Side-chain replacements in a nanobody against the acetolactate synthase 2 small subunit

The starting design was a nanobody (VHH) modelled against the beta strands of the acetolactate synthase 2 small subunit from Gammaproteobacteria. Every structure and binding outcome described here was computed, and none was measured in an assay.

Target sequence: MMHTLAITVQQRPEVLERVLRVTRHRGFTVTNMQMRLLDDASMALDMQVQAERAIELLSNQLDKLIDVTHCEVLTQASAKQRAHA

Starting nanobody: DVQLVESGGGLVQPGGSLRLSCAASGRTSSLSFTGWFRQAPGKEREFIGAINLSDGTIYYAVSEKGRFTISRDNSKNTLYLQMNSLRPEDTAVYYCAALDESLLTSLIERSDYWGQGTLVTVSS

With each chain numbered sequentially, not by an antibody scheme, the interface had two parts. Around CDR2, binder Ile58, Tyr60 and Val62 formed backbone-to-backbone hydrogen bonds with target Ala77, Thr75 and Val73, while binder Phe47 and Tyr59 rested on target Leu74. In CDR3, binder Leu103, Leu104 and Thr105 gathered around target Asp46, and binder Glu101, Glu109 and Arg110 reached target Arg36, Thr8 and Leu38, respectively. Each trial made replacements in the baseline, meaning the best nanobody so far, and was compared with it.

Trial 1 made the replacement p.Thr57His in CDR2, where threonine lay against target Gln76. Predicted affinity was essentially unchanged, and the starting design remained the baseline. Histidine kept the contact and added a hydrogen bond to the same glutamine, perhaps worth little more than the bonds to water it displaced.

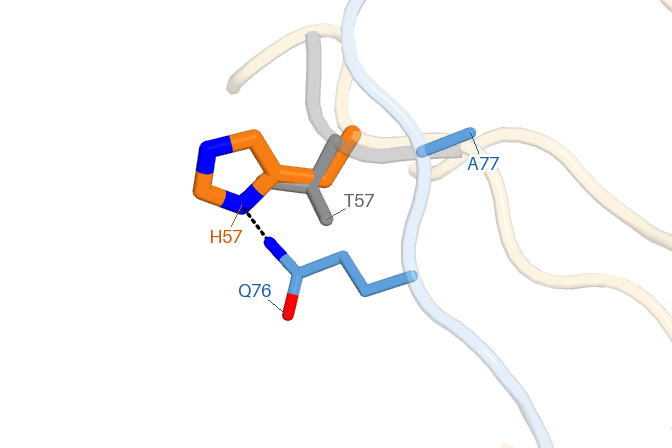
The p.Thr57His site, with the old side chain in gray, the new one in orange, and target Gln76 and Ala77 in blue. Here and below, any dashes link polar atoms that lie close in one sampled model; a bond that most other predictions lack is treated as absent in the text.

Trial 2 introduced p.Leu104Ile in CDR3. The leucine touched target Leu74, and its backbone hydrogen-bonded to target Asp46. Predicted affinity increased, and the variant became the baseline. Isoleucine preserved both interactions and also packed against Asp46, while binder Ile58 gained packing with target Ala77. Branching closer to the backbone may have given a snugger fit at the same size.

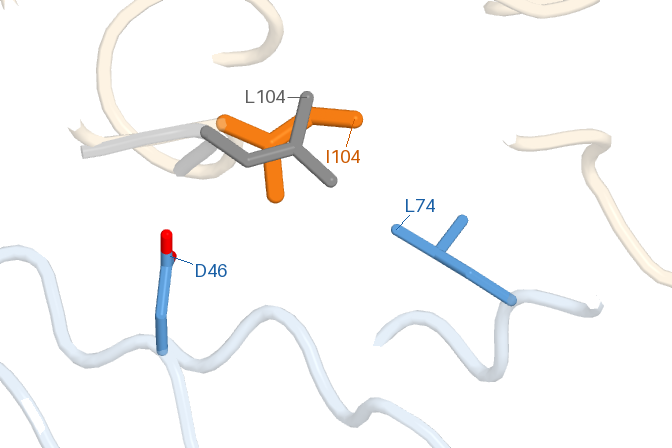
The p.Leu104Ile replacement beside target Asp46 and Leu74.

In trial 3, p.Arg110Ser replaced an arginine that, in this baseline, leaned on target Leu38 and formed a salt bridge with target Asp39. The predicted effect was strongly negative, so arginine stayed. No reliable binding arrangement emerged for the variant. Serine, short and uncharged, probably could supply neither the packing nor the charge pairing.

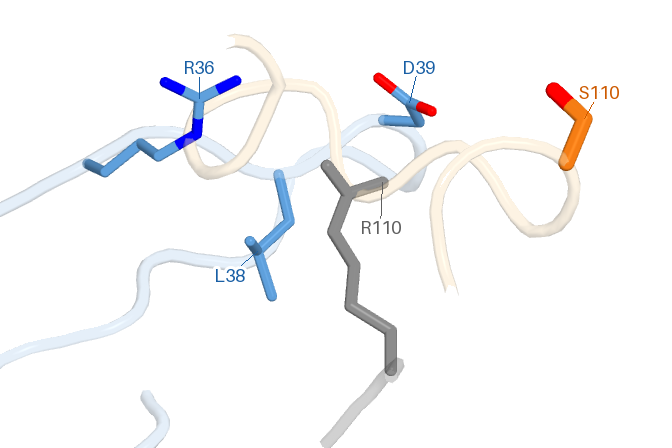
The p.Arg110Ser variant overlaid on the earlier pose, with target Arg36, Leu38 and Asp39.

Trial 4 combined p.Glu101Ser and p.Glu109Arg. Binder Glu101 had packed against target Arg36 and formed a salt bridge with it, and binder Glu109 had touched and hydrogen-bonded to target Thr8. Together they had a neutral predicted effect, and the baseline stood. Ser101 only grazed Arg36, while Arg109 lost the hydrogen bond but lay against target Thr8 and Leu38 and paired with target Asp40. Elsewhere, binder Ile58 and Val62 lost packing with target Ala77 and Leu74. Gains and losses may have cancelled.

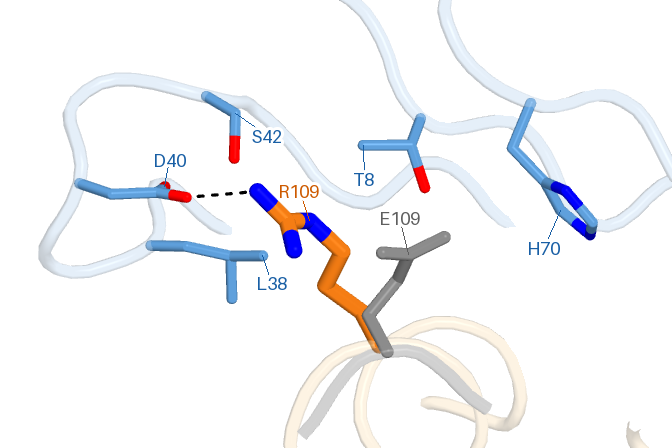
The p.Glu109Arg replacement among target Thr8, Leu38, Asp40 and His70.

Trial 5 paired p.Glu101Ser, again removing the partner of target Arg36, with p.Ser111Ala, at a position without lasting target contact. The predicted effect was positive, and both replacements were carried forward. Ser101 hardly reached Arg36, and Ala111 stayed off the target. New hydrogen bonds, however, joined binder Thr105 to the backbone of target Ile7 and binder Glu109 to target His70. The loop may have settled more favorably, although neither replacement was tested alone.

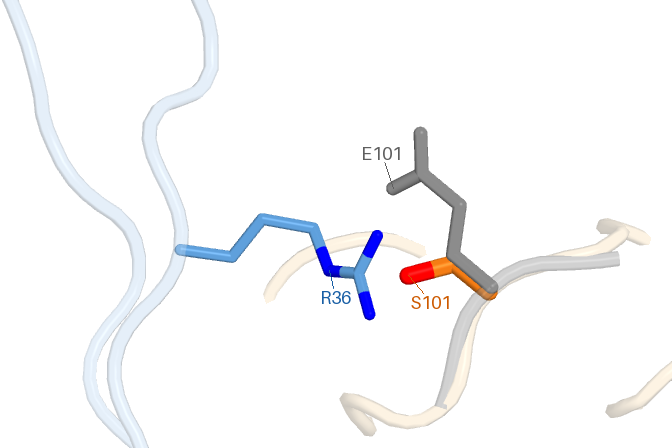
The p.Glu101Ser replacement next to target Arg36.

Trial 6 tested p.Ile58Leu with p.Arg110Tyr. The isoleucine shared a backbone hydrogen bond with target Ala77, and the arginine engaged target Leu38 and Asp39. Predicted affinity decreased sharply, and the pair was dropped. The nanobody could not be placed with confidence. Given trial 3, losing the arginine was a plausible cause, though a cost from Leu58 could not be excluded.

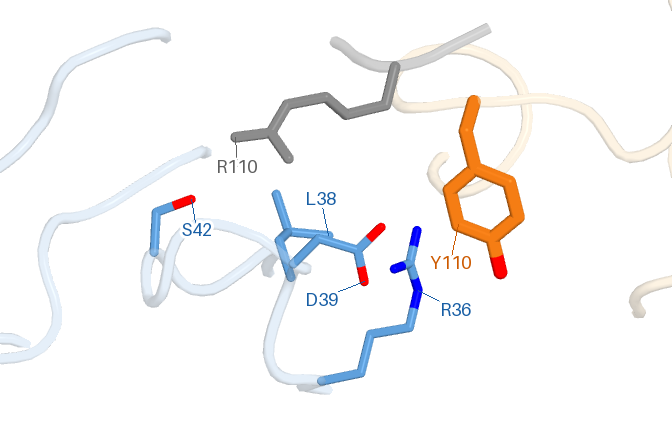
The p.Arg110Tyr replacement near target Arg36, Leu38 and Asp39.

Trial 7 applied p.Glu109Arg alone. The glutamate now hydrogen-bonded to target Thr8 and His70 and packed against target Thr8 and Leu38. Predicted affinity decreased, so glutamate was retained. Arginine merely brushed Thr8 and Leu38, and binder Arg110 lost its own contact with Leu38. The target's hydroxyl and imidazole groups seemed better served by a carboxylate, and adjacent arginines may also have repelled each other.

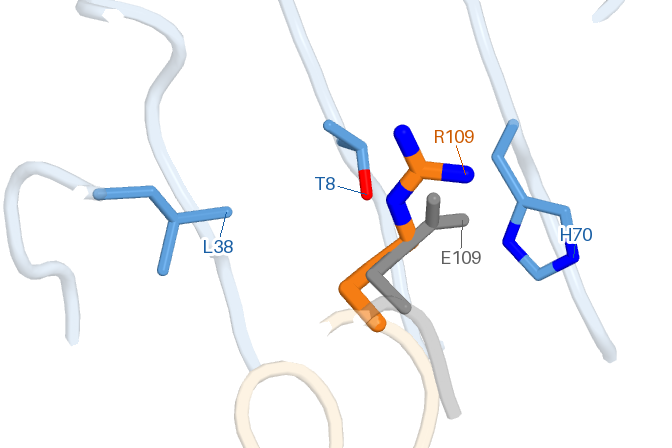
The p.Glu109Arg replacement with target Thr8, Leu38 and His70.

Trial 8 brought together p.Leu103Thr and p.Thr105Val. The leucine spanned target Gln34, Met35, Arg36, Ala44 and Asp46. The threonine at 105 sat on target Ala6 and Ala44, hydrogen-bonding to target Asp46 and the backbone of target Ile7 and Leu45. The predicted effect was large and negative, and neither was kept. In a shifted pose, Thr103 offered only a hydrogen bond to Gln34, and Val105 retained only its backbone bond to Asp46. Binder Ile104 moved from target Asp46 and Leu74 toward Gln34 and Met35. Reduced nonpolar surface at 103, the missing hydroxyl at 105, or both could have been responsible.

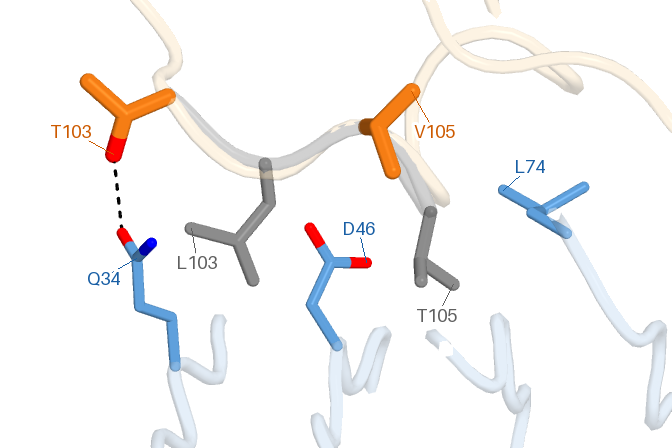
The p.Leu103Thr and p.Thr105Val replacements with target Gln34, Asp46 and Leu74, the old binder overlaid on the new pose.

In trial 9, p.Thr105Arg changed only the threonine lying over target Ala6 and Ala44. A steep decrease in predicted affinity left the baseline in place. The modelling gave no dependable complex, probably because a site so close to the target's backbone had no room for arginine.

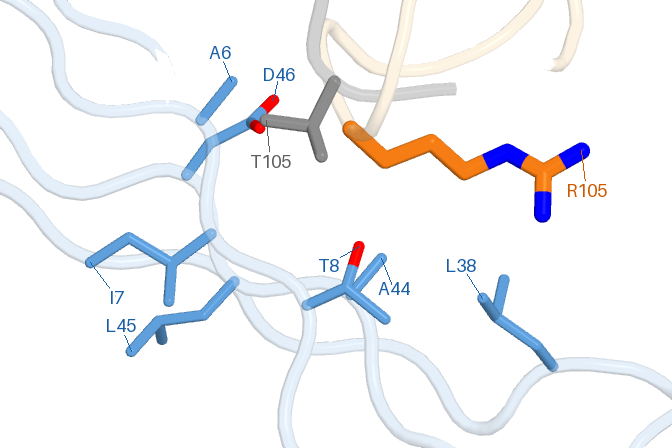
The p.Thr105Arg replacement among target Ala6, Ile7, Ala44, Leu45 and Asp46.

Trial 10 put p.Thr105Ser into the same hydrogen-bond network with target Ile7, Leu45 and Asp46. Predicted affinity held about level, and threonine stayed. Serine kept the alanine contacts and the bonds to Leu45 and Asp46, but not the one to Ile7. Binder Glu109 lost its bond to target His70, while binder Ile108 reached target Glu72. A small side chain with a hydroxyl appeared to meet the site's main needs.

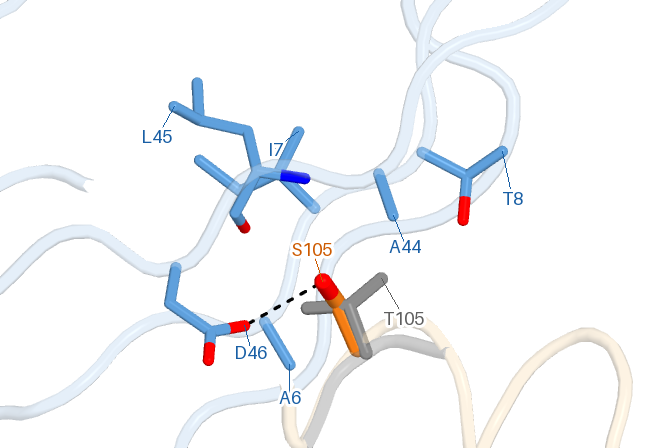
The p.Thr105Ser replacement with target Ala6, Ile7, Ala44, Leu45 and Asp46.

Trial 11 returned to the threonine resting on target Gln76 with p.Thr57Met. The predicted effect was negligible, and the replacement was not adopted. Methionine touched both target Gln76 and Ala77, while binder Ile108 lost contact with target Leu74. As with histidine, extra contact here seemed to count for little.

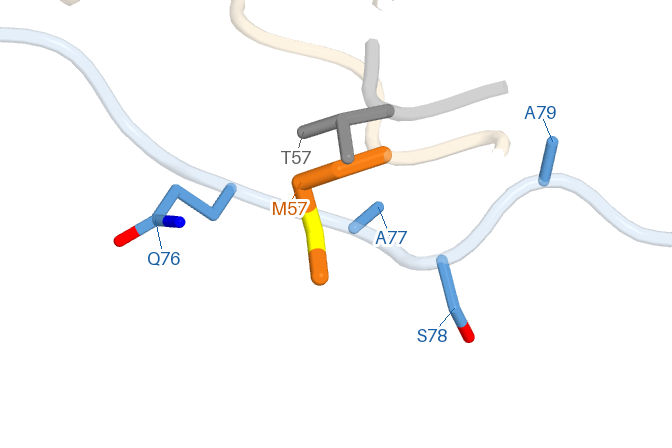
The p.Thr57Met replacement alongside target Gln76, Ala77, Ser78 and Ala79.

Trial 12 made p.Ile104Arg, where isoleucine packed against target Asp46 and Leu74 and bonded to Asp46 through its backbone. Predicted affinity decreased greatly, and isoleucine remained. No convincing bound pose was found. Despite the nearby aspartate, a long, charged side chain was probably a poor match for the space beside nonpolar Leu74.

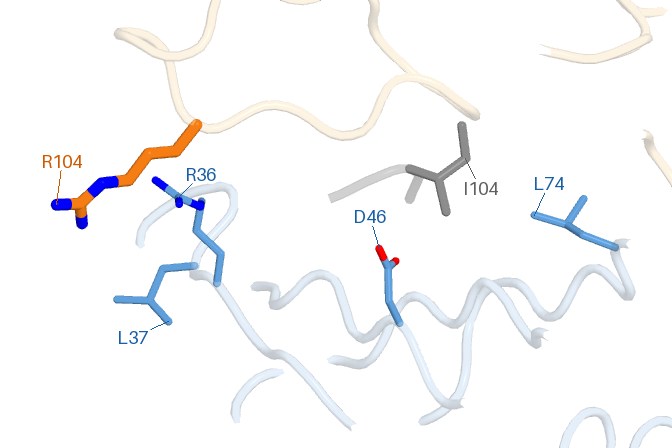
The p.Ile104Arg variant overlaid on the earlier pose, with target Arg36, Leu37, Asp46 and Leu74.

Trial 13 joined p.Tyr59Ala to p.Thr105Ile. The tyrosine covered target Thr4, Leu74 and Gln76, and the threonine bonded to target Ile7, Leu45 and Asp46. A strongly negative predicted effect ruled the pair out, and the variant's position on the target was uncertain. Alanine removed an aromatic surface and isoleucine exchanged a hydroxyl for nonpolar bulk, so either could have done the damage.

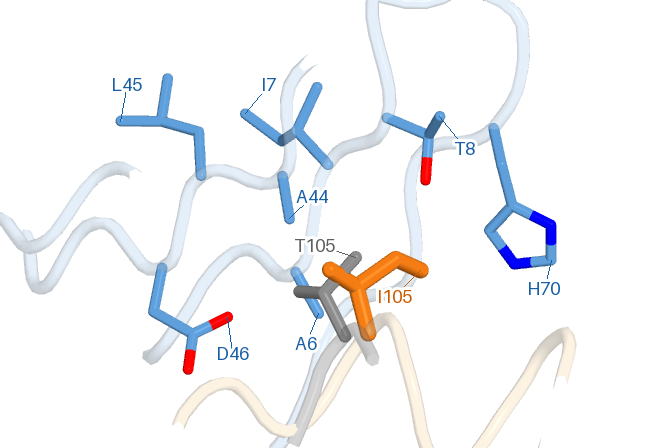
The p.Thr105Ile replacement near target Ala6, Ile7, Ala44, Leu45 and Asp46.

Trial 14 combined p.Thr57Val, at the contact with target Gln76, and p.Ile104His, at the contact with target Asp46 and Leu74. Predicted affinity decreased markedly, and the baseline was kept. There was no trustworthy pose to inspect. Since position 57 had tolerated other residues, the polar ring at 104 was the likelier cause, though it was not isolated.

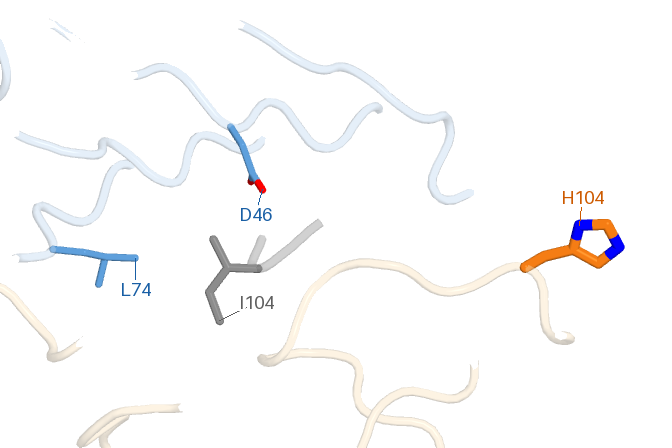
The p.Ile104His variant overlaid on the earlier pose, with target Asp46 and Leu74.

Trial 15 introduced p.Leu99Thr at a CDR3 position with no persistent target contact. Predicted affinity increased, making this variant the baseline. Threonine did not engage the target either, so the contacts did not explain the gain. An influence on the loop's own shape was one possibility.

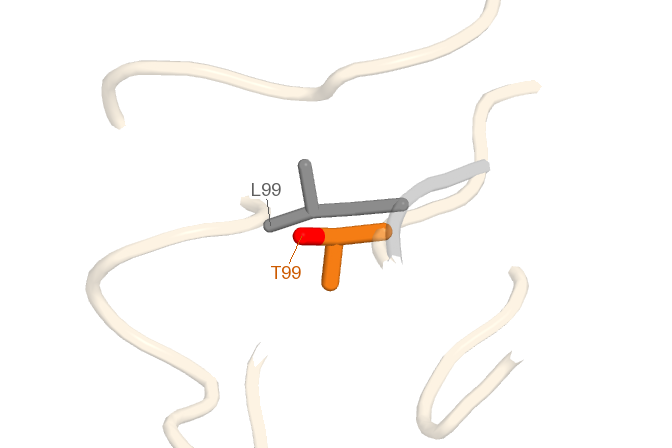
The p.Leu99Thr replacement, with no target residue near enough to draw.

In trial 16, p.Leu103Met replaced the leucine spread over target Gln34, Met35, Arg36, Ala44 and Asp46. Predicted affinity scarcely moved, and leucine was retained. Methionine covered the same patch plus target Leu45. Binder Ser101 gained a hydrogen bond to target Arg36, while binder Glu109 lost one to target Thr8. The patch apparently accepted either of these similarly sized nonpolar side chains.

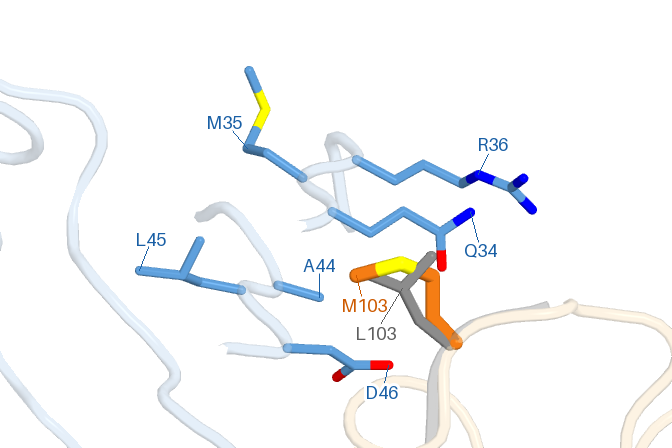
The p.Leu103Met replacement over target Gln34, Met35, Arg36, Ala44, Leu45 and Asp46.

Trial 17 tested p.Ile104Phe, where isoleucine touched target Leu74 and its backbone bonded to target Asp46. The predicted effect was strongly negative, and the variant was set aside. Phenylalanine kept both interactions, but its surroundings changed. Binder Tyr59 and Ile108 lost contact with target Thr4 and Leu74, respectively, as new packing appeared at target Glu72 and Thr75. The larger ring may have pushed its neighbors into a poorer fit.

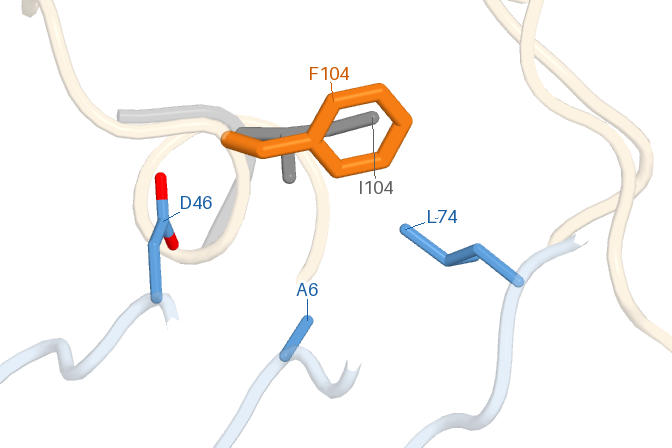
The p.Ile104Phe replacement beside target Ala6, Asp46 and Leu74.

Trial 18 made p.Ser106Leu at a serine that only skimmed target Leu38 and Ala44. The predicted effect was neutral, so serine stayed. Leucine packed against both residues and target Arg36, and binder Ser101, Ile108 and Glu109 gained contacts. However, Glu109 let go of target Thr8, and binder Arg110 came off target Leu38. The new interactions seemed to come at the expense of existing ones.

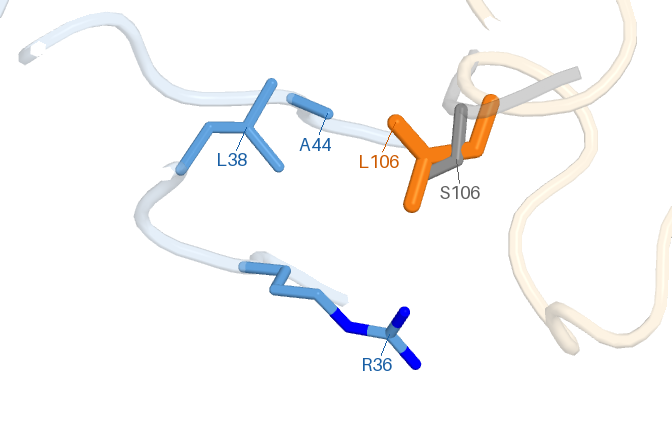
The p.Ser106Leu replacement with target Arg36, Leu38 and Ala44.

The best design overall was the baseline from trial 15, carrying p.Leu99Thr, p.Glu101Ser, p.Leu104Ile and p.Ser111Ala. Its predicted affinity was far higher than that of the start, and its interface was modelled with confidence.

Final nanobody: DVQLVESGGGLVQPGGSLRLSCAASGRTSSLSFTGWFRQAPGKEREFIGAINLSDGTIYYAVSEKGRFTISRDNSKNTLYLQMNSLRPEDTAVYYCAATDSSLITSLIERADYWGQGTLVTVSS

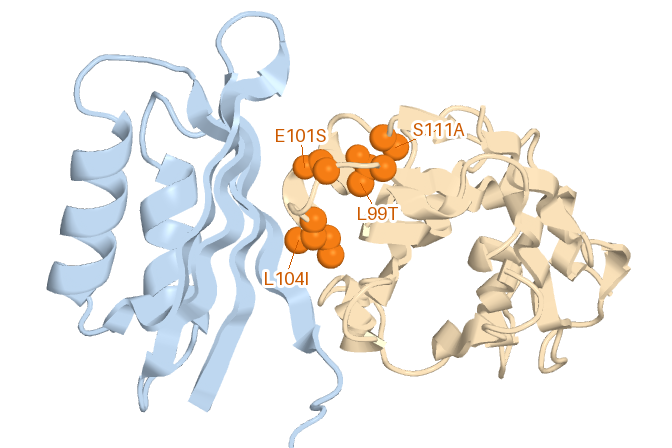
The final complex, with the target in pale blue, the binder in pale orange, and side chains that differ from the start as orange spheres.

Against this target, the predictions favored a binder that paired its backbone at 58, 60 and 62 with target Ala77, Thr75 and Val73, and surrounded target Leu74 with binder Phe47, Tyr59, Ile104 and Ile108. Around target Asp46, they favored leucine or methionine at binder position 103, isoleucine over leucine at 104, and threonine or serine at 105. Further along the binder, glutamate at 109 suited target Thr8, and arginine at 110 suited the area around target Leu38 and Asp39. Binder Thr99 and the pair Ser101 and Ala111 helped with little or no direct contact, whereas added contact at 57 or 106 brought no net gain. The changes to avoid were arginine or phenylalanine at 104, arginine at 105 or 109, and loss of Arg110. Histidine at 104, nonpolar residues at 105 and smaller side chains at 59 or 103 also warranted caution, although each was tested only in combination.